Mutations in a nanobody directed at a bacterial enamine/imine deaminase

The starting design is a nanobody modelled against surface loops of a bacterial enamine/imine deaminase. All structures and changes in binding described here are computed, not measured.

Target: MKQLISTPHATDWGDIPHSQGVAVPGLVFVSGQLGVDLETGKPAQGIHAQTEAVLRQIQAILEAAGCGMADVVKTNCYLTDRGRDYAGFNEIYRKFFPDPSAYPARVTVEVSALAPGCCIEIDAIAVRKIKER

Starting design: EVQLVESGGGTVQPGGSLRLSCEVSGTSIFIHSTGWDRQAPGKQRELVATIRNTGRTYYADSVKGRFAISRDKDKNTVYLEMNNLKPEDTAVYYCDVFAAIRSTGEIEYSWGQGTQVTVSS

In silico complex, binder last:
Amino acid sequence: MKQLISTPHATDWGDIPHSQGVAVPGLVFVSGQLGVDLETGKPAQGIHAQTEAVLRQIQAILEAAGCGMADVVKTNCYLTDRGRDYAGFNEIYRKFFPDPSAYPARVTVEVSALAPGCCIEIDAIAVRKIKER
Amino acid sequence: EVQLVESGGGTVQPGGSLRLSCEVSGTSIFIHSTGWDRQAPGKQRELVATIRNTGRTYYADSVKGRFAISRDKDKNTVYLEMNNLKPEDTAVYYCDVFAAIRSTGEIEYSWGQGTQVTVSS
Repeated sequence: MKQLISTPHATDWGDIPHSQGVAVPGLVFVSGQLGVDLETGKPAQGIHAQTEAVLRQIQAILEAAGCGMADVVKTNCYLTDRGRDYAGFNEIYRKFFPDPSAYPARVTVEVSALAPGCCIEIDAIAVRKIKER
Repeated sequence: EVQLVESGGGTVQPGGSLRLSCEVSGTSIFIHSTGWDRQAPGKQRELVATIRNTGRTYYADSVKGRFAISRDKDKNTVYLEMNNLKPEDTAVYYCDVFAAIRSTGEIEYSWGQGTQVTVSS
């Protein structure tokens, strides 16, 4: 019933017990992505680069599941410093969700910590057409 | 705990070479990412080179073709070979790790105290 989604275009955390994404009929759940630059393997510098890295990894996981950013219906966004970073986060977020008539539902909150060096984490839920048996 | 100790810094003339070493304890260097950053006086810290668990490497544009990152599994050591050194390479060089640590299940981002590289005429 459930399908595990994995792609080399998102971070592989080895033995940490998670999947990059999980699909069920009609839905894809994308695990929280961190602002890791896949080229360097280290946190990207600053909220703009980290938000871009997060959203590119979400996009890659959705593509591996056979859907895309336009299919996202919910995002949960976690910042370590909302006062500092909310504006910069939104600036990049709008680039990945450019259609104001189709924004996903969203929550944005401040949390006490994320992985070291990371200032943003985002997870997502997307819809996917149910394939004929 | 993860500890990193850099060595191999020093003073060289322009065009010279140095090899930096970073001994890592508390985890394997075949983790998500290990690498080198540098910080020149009055400047922001900048990425120099990384090597991923897969063996893929990354180099800043300013050092491509002159620097080479490598590692030794038996010594759990990461190296930075620096050739054709220029005055603008003068900085404190820091080794770092960023990875999920198997023994704790935690994500770690640690670096050493640095080693000075000075390129002077």

Numbering is sequential along each chain, not an antibody scheme. The binder's CDR1 and CDR2 hydrogen-bond to the backbone of the target's L38–G41 stretch, while binder D37 and D96 form salt bridges with target K42. CDR3 covers a largely nonpolar patch comprising target W13, I16, V36, P43, A115 and P116. This design is the first lead.

1. Y109→N replaces a CDR3 tyrosine lying against target K42, P43 and P116. Relative to the current lead, it is predicted to strongly disfavor complex formation. No reliable pose emerges, plausibly because a small amide cannot cover the prolines as an aromatic ring does. The mutation is dropped.

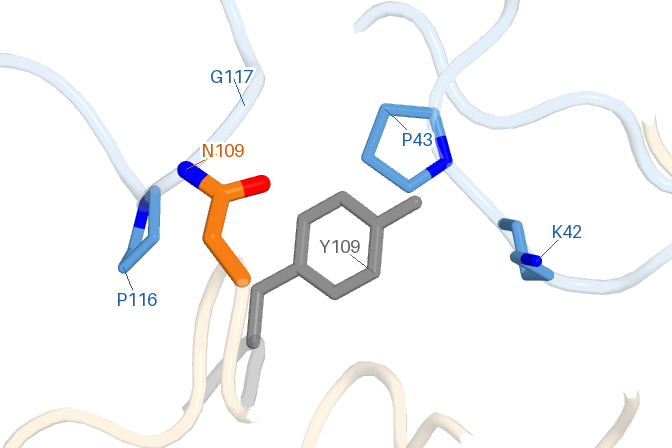
Y109→N overlaid on the lead's pose near target K42, P43 and P116, with the old side chain gray, the new one orange and target residues blue. In every panel, a dashed line is a polar contact in that particular model; the text counts only contacts that most of the models share.

2. R102→P removes a CDR3 salt bridge to target D15. The resulting complex is likely about as tight as the current lead's. Proline makes no lasting target contact, suggesting that the ion pair contributes little net binding. The lead keeps R102.

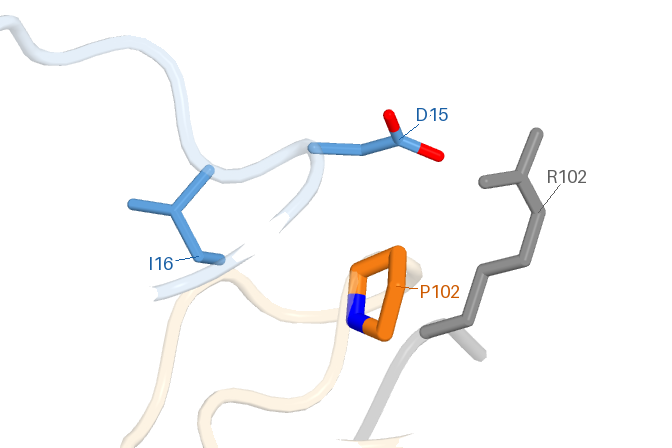
R102→P beside target D15 and I16.

3. S33→G alters a CDR1 serine that hydrogen-bonds to the backbone of target T40 and touches G41. Per the model, it probably lowers affinity sharply. The binder cannot be placed with confidence; losing the hydroxyl, or gaining backbone flexibility, may be responsible. Serine stays.

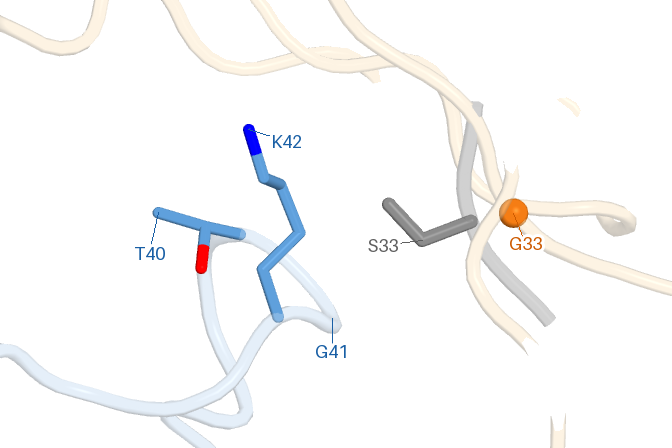
S33→G overlaid on the lead's pose near target T40, G41 and K42.

4. S33→T changes the same serine, next to target T40 and G41. With it applied, predicted binding is roughly maintained. Threonine hydrogen-bonds to the backbone of target G41 instead and contacts G41 and K42, consistent with a small hydroxyl side chain sufficing here. The lead is unchanged.

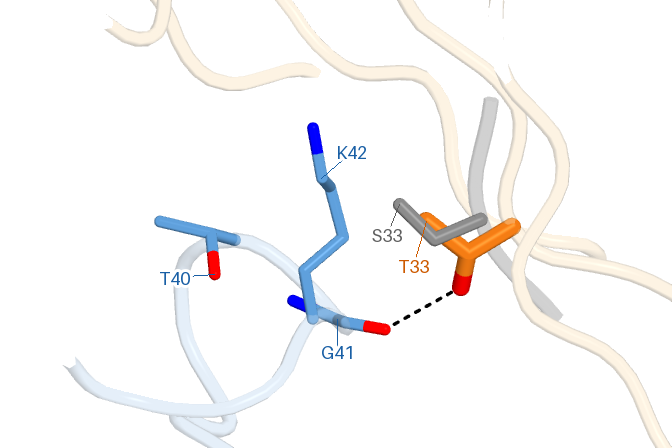
S33→T beside target T40, G41 and K42.

5. S33→Y, R52→N and D96→N together replace binder residues that bond to the target's T40 backbone, L38 backbone and K42 side chain, respectively. This variant is expected to bind far worse than the current lead. Its pose is uncertain. Tyrosine may crowd the target loop, but the three effects cannot be separated, and none of the mutations is kept.

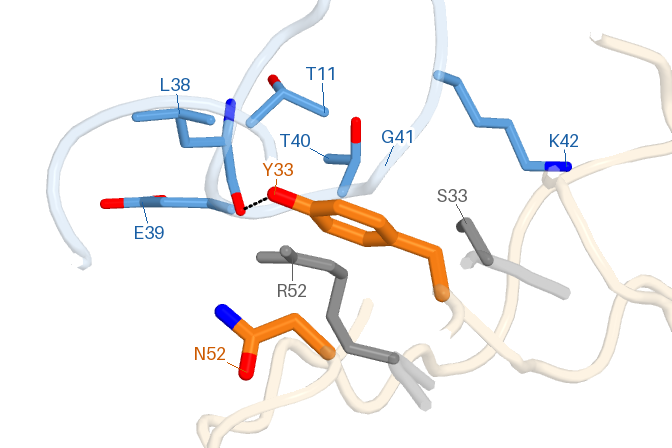
S33→Y and R52→N near target T11 and L38–K42.

6. A100→F enlarges a CDR3 alanine that touches target W13 and I16. Relative to the current lead, it seems to favor the modelled complex. Phenylalanine rests against target D15 and I16, and binder H32 gains contact with target W13, although binder S33 loses its bond to target T40. The ring probably buries more surface than a methyl group can. This variant becomes the lead.

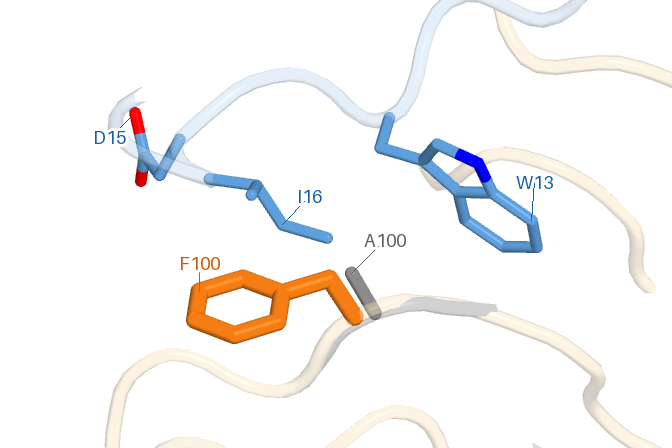
A100→F beside target W13, D15 and I16.

7. D96→N, now alone, neutralizes a CDR3 partner of target K42. The predicted complex is about as tight as the current lead's. Asparagine hydrogen-bonds to the lysine, binder S33 regains its bond to target T40, and binder H32 reaches target T11. A neutral acceptor appears adequate, but the lead retains D96.

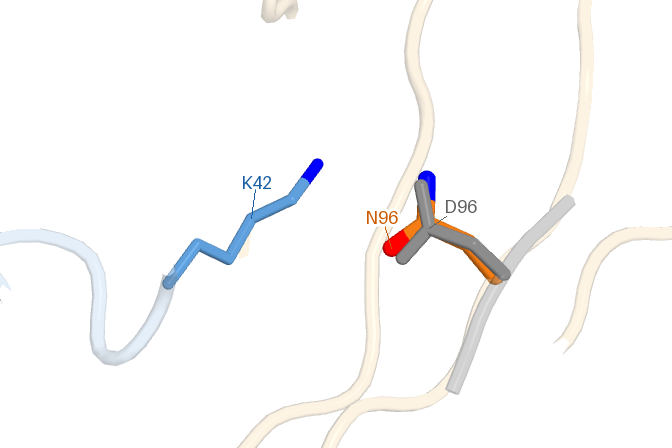
D96→N beside target K42.

8. R52→K, F98→L and I107→L are combined. Binder R52 engages target L38 and G41; F98 touches target W13, V36 and G41–P43; and I107 meets target W13, I16, A115 and P116. Per the model, affinity probably falls steeply. No dependable pose is found. These conservative mutations may disturb a close fit, though none can be singled out, and all are discarded.

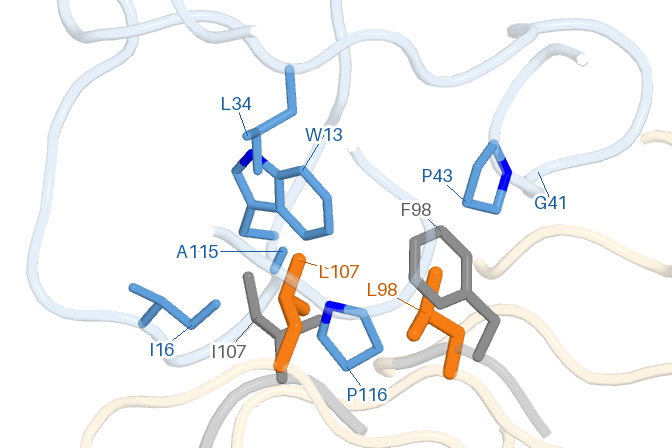
I107→L and F98→L among target W13, I16, L34, P43 and P116.

9. Y109→W enlarges the ring that, in the current lead, touches target P43 and P116. With it applied, predicted binding is enhanced. Tryptophan keeps both contacts and adds target K42 and G117, while binder S33 also meets target K42. Broader aromatic coverage is a likely reason. This variant, carrying F100 and W109, becomes the lead.

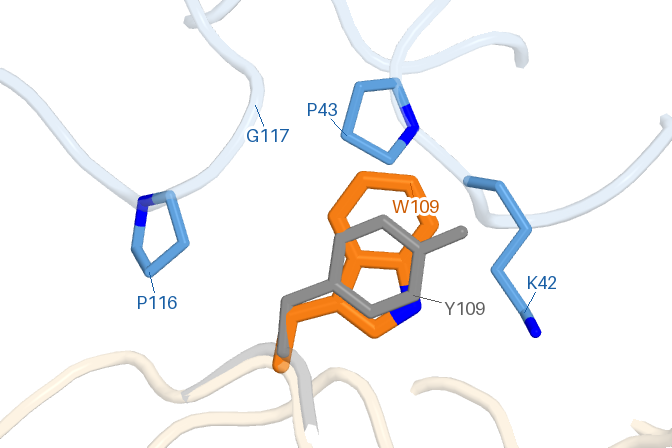
Y109→W beside target K42, P43, P116 and G117.

10. I107→L, now alone, shifts the branch point of a side chain touching target W13, I16 and A115. The variant is expected to bind worse than the current lead. Leucine loses target I16, and binder S33 and F98 lose target K42, as F100 does target D15. New CDR1 contacts with target D12–G14 apparently do not compensate, suggesting that shape matters as well as hydrophobicity. Isoleucine stays.

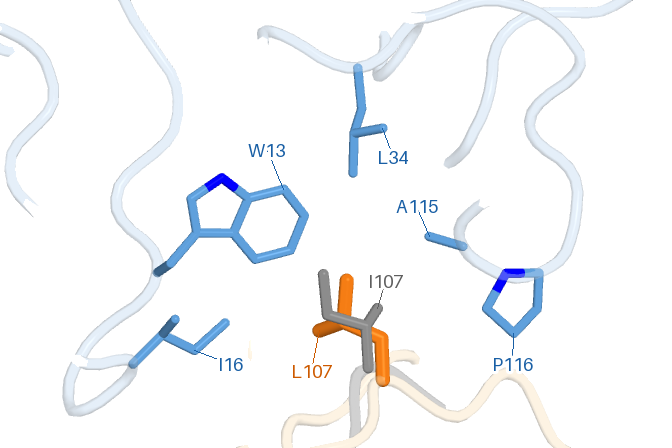
I107→L among target W13, I16, A115 and P116.

11. R56→I, Y58→T and I107→Y are combined. Binder R56 has no persistent target contact, Y58 lies against target E39 and T40, and I107 touches target W13, I16 and A115. Relative to the current lead, the set is predicted to strongly disfavor complex formation. The pose is unresolved. Lost packing at 58 or crowding at 107 could each contribute, and the set is dropped.

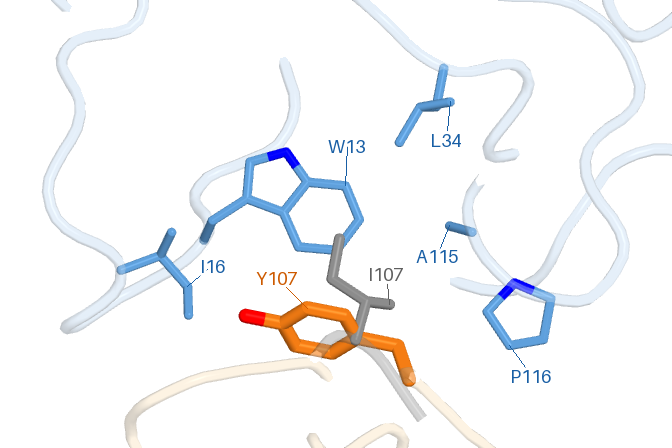
I107→Y among target W13, I16, A115 and P116.

12. R52→F, F100→Y and W109→Y are combined. Binder R52 bonds to the target's L38 backbone and touches G41; F100 contacts target W13, D15 and I16; and W109 covers target K42, P43, P116 and G117. The modelled complex is likely tighter than the current lead's. F52 keeps only target G41, Y100 keeps D15 and I16, and Y109 keeps all but G117. Binder S33 also loses packing against target G41 and K42. These contacts do not explain the gain, and no single mutation can be credited. All three enter the lead.

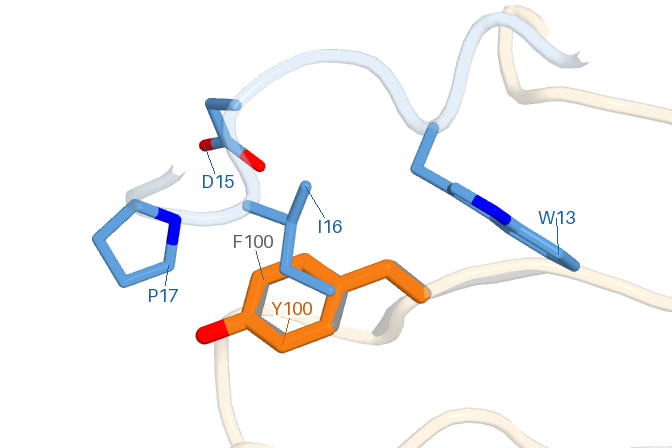
F100→Y beside target W13, D15, I16 and P17.

13. N53→H, F98→L and Y100→A are combined. Binder N53 hydrogen-bonds to target D12, F98 touches target W13, V36, K42 and P43, and Y100 meets target D15 and I16. Per the model, affinity probably drops greatly. H53 preserves the bond, but L98 loses target K42 and P43, and A100 loses target D15. Binder H32 and Y109 also lose hold of target G41 and P116, respectively, while binder F30 gains target W13 and G14. Removing two rings plausibly thins the interface, though their shares are unknown. The lead stands.

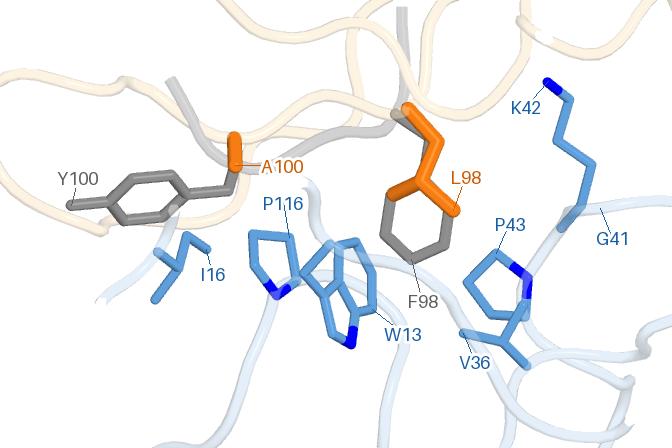
F98→L and Y100→A among target W13, I16, V36, K42 and P43.

14. F98→P replaces the ring spanning target W13, V36, K42 and P43. With it applied, predicted binding is greatly reduced. No trustworthy pose results; proline probably cannot fill this space and may distort CDR3. Phenylalanine stays.

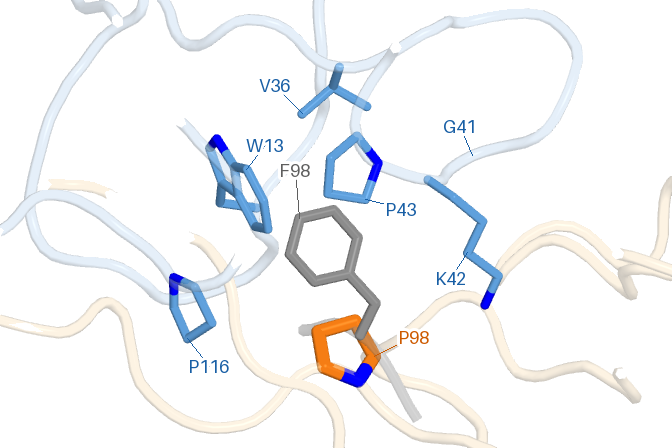
F98→P overlaid on the lead's pose near target W13, V36, K42 and P43.

15. Y109→W is tried again, now alongside F52 and Y100, replacing a tyrosine that touches target K42, P43 and P116. The variant is expected to bind about as well as the current lead. Tryptophan adds target G117, and binder S33 regains contact with target G41. Unlike in variant 9, tyrosine already reaches K42, which may leave less to gain. Y109 is retained.

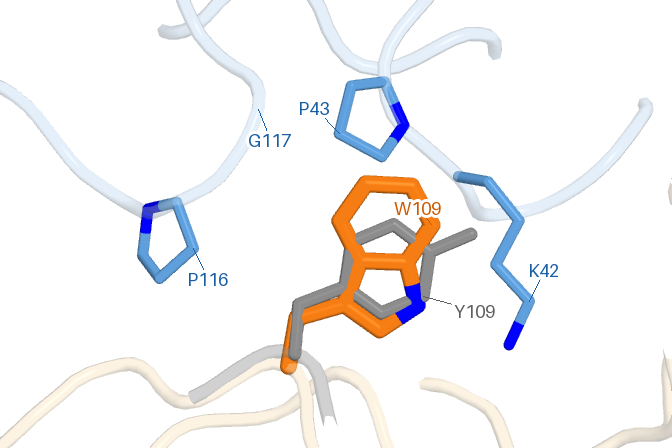
Y109→W beside target K42, P43, P116 and G117.

The best design is variant 12, which differs from the start by R52→F and A100→Y. It has a confidently modelled interface and is predicted to bind far better than the starting design.

Final design: EVQLVESGGGTVQPGGSLRLSCEVSGTSIFIHSTGWDRQAPGKQRELVATIFNTGRTYYADSVKGRFAISRDKDKNTVYLEMNNLKPEDTAVYYCDVFAYIRSTGEIEYSWGQGTQVTVSS

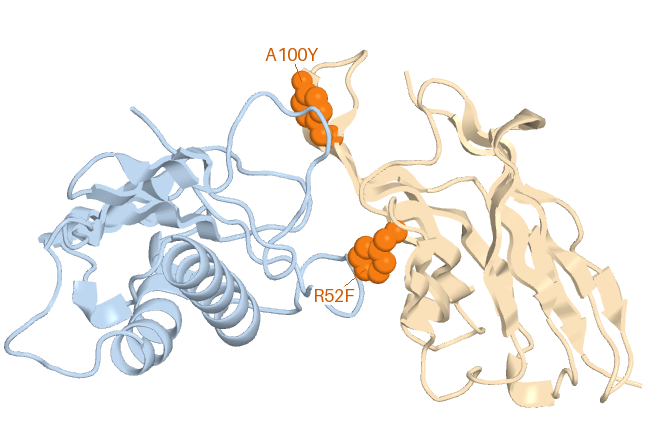
The final complex, with the target pale blue, the binder pale orange and side chains that differ from the start as orange spheres.

The predictions favor a binder whose CDR3 covers the target's nonpolar loop surface with large, well-fitted side chains. That means phenylalanine at binder position 98 across target W13, V36, K42 and P43, an aromatic ring at 100 against target D15 and I16, isoleucine at 107, and tyrosine or tryptophan at 109 over the target's prolines. Along target T40–K42, they favor serine or threonine at binder position 33 and accept aspartate or asparagine at 96. Phenylalanine at 52 suits the final combination but is untested alone, and the salt bridge from 102 appears dispensable. The models argue against glycine at 33, proline at 98, leucine at 107 and asparagine at 109.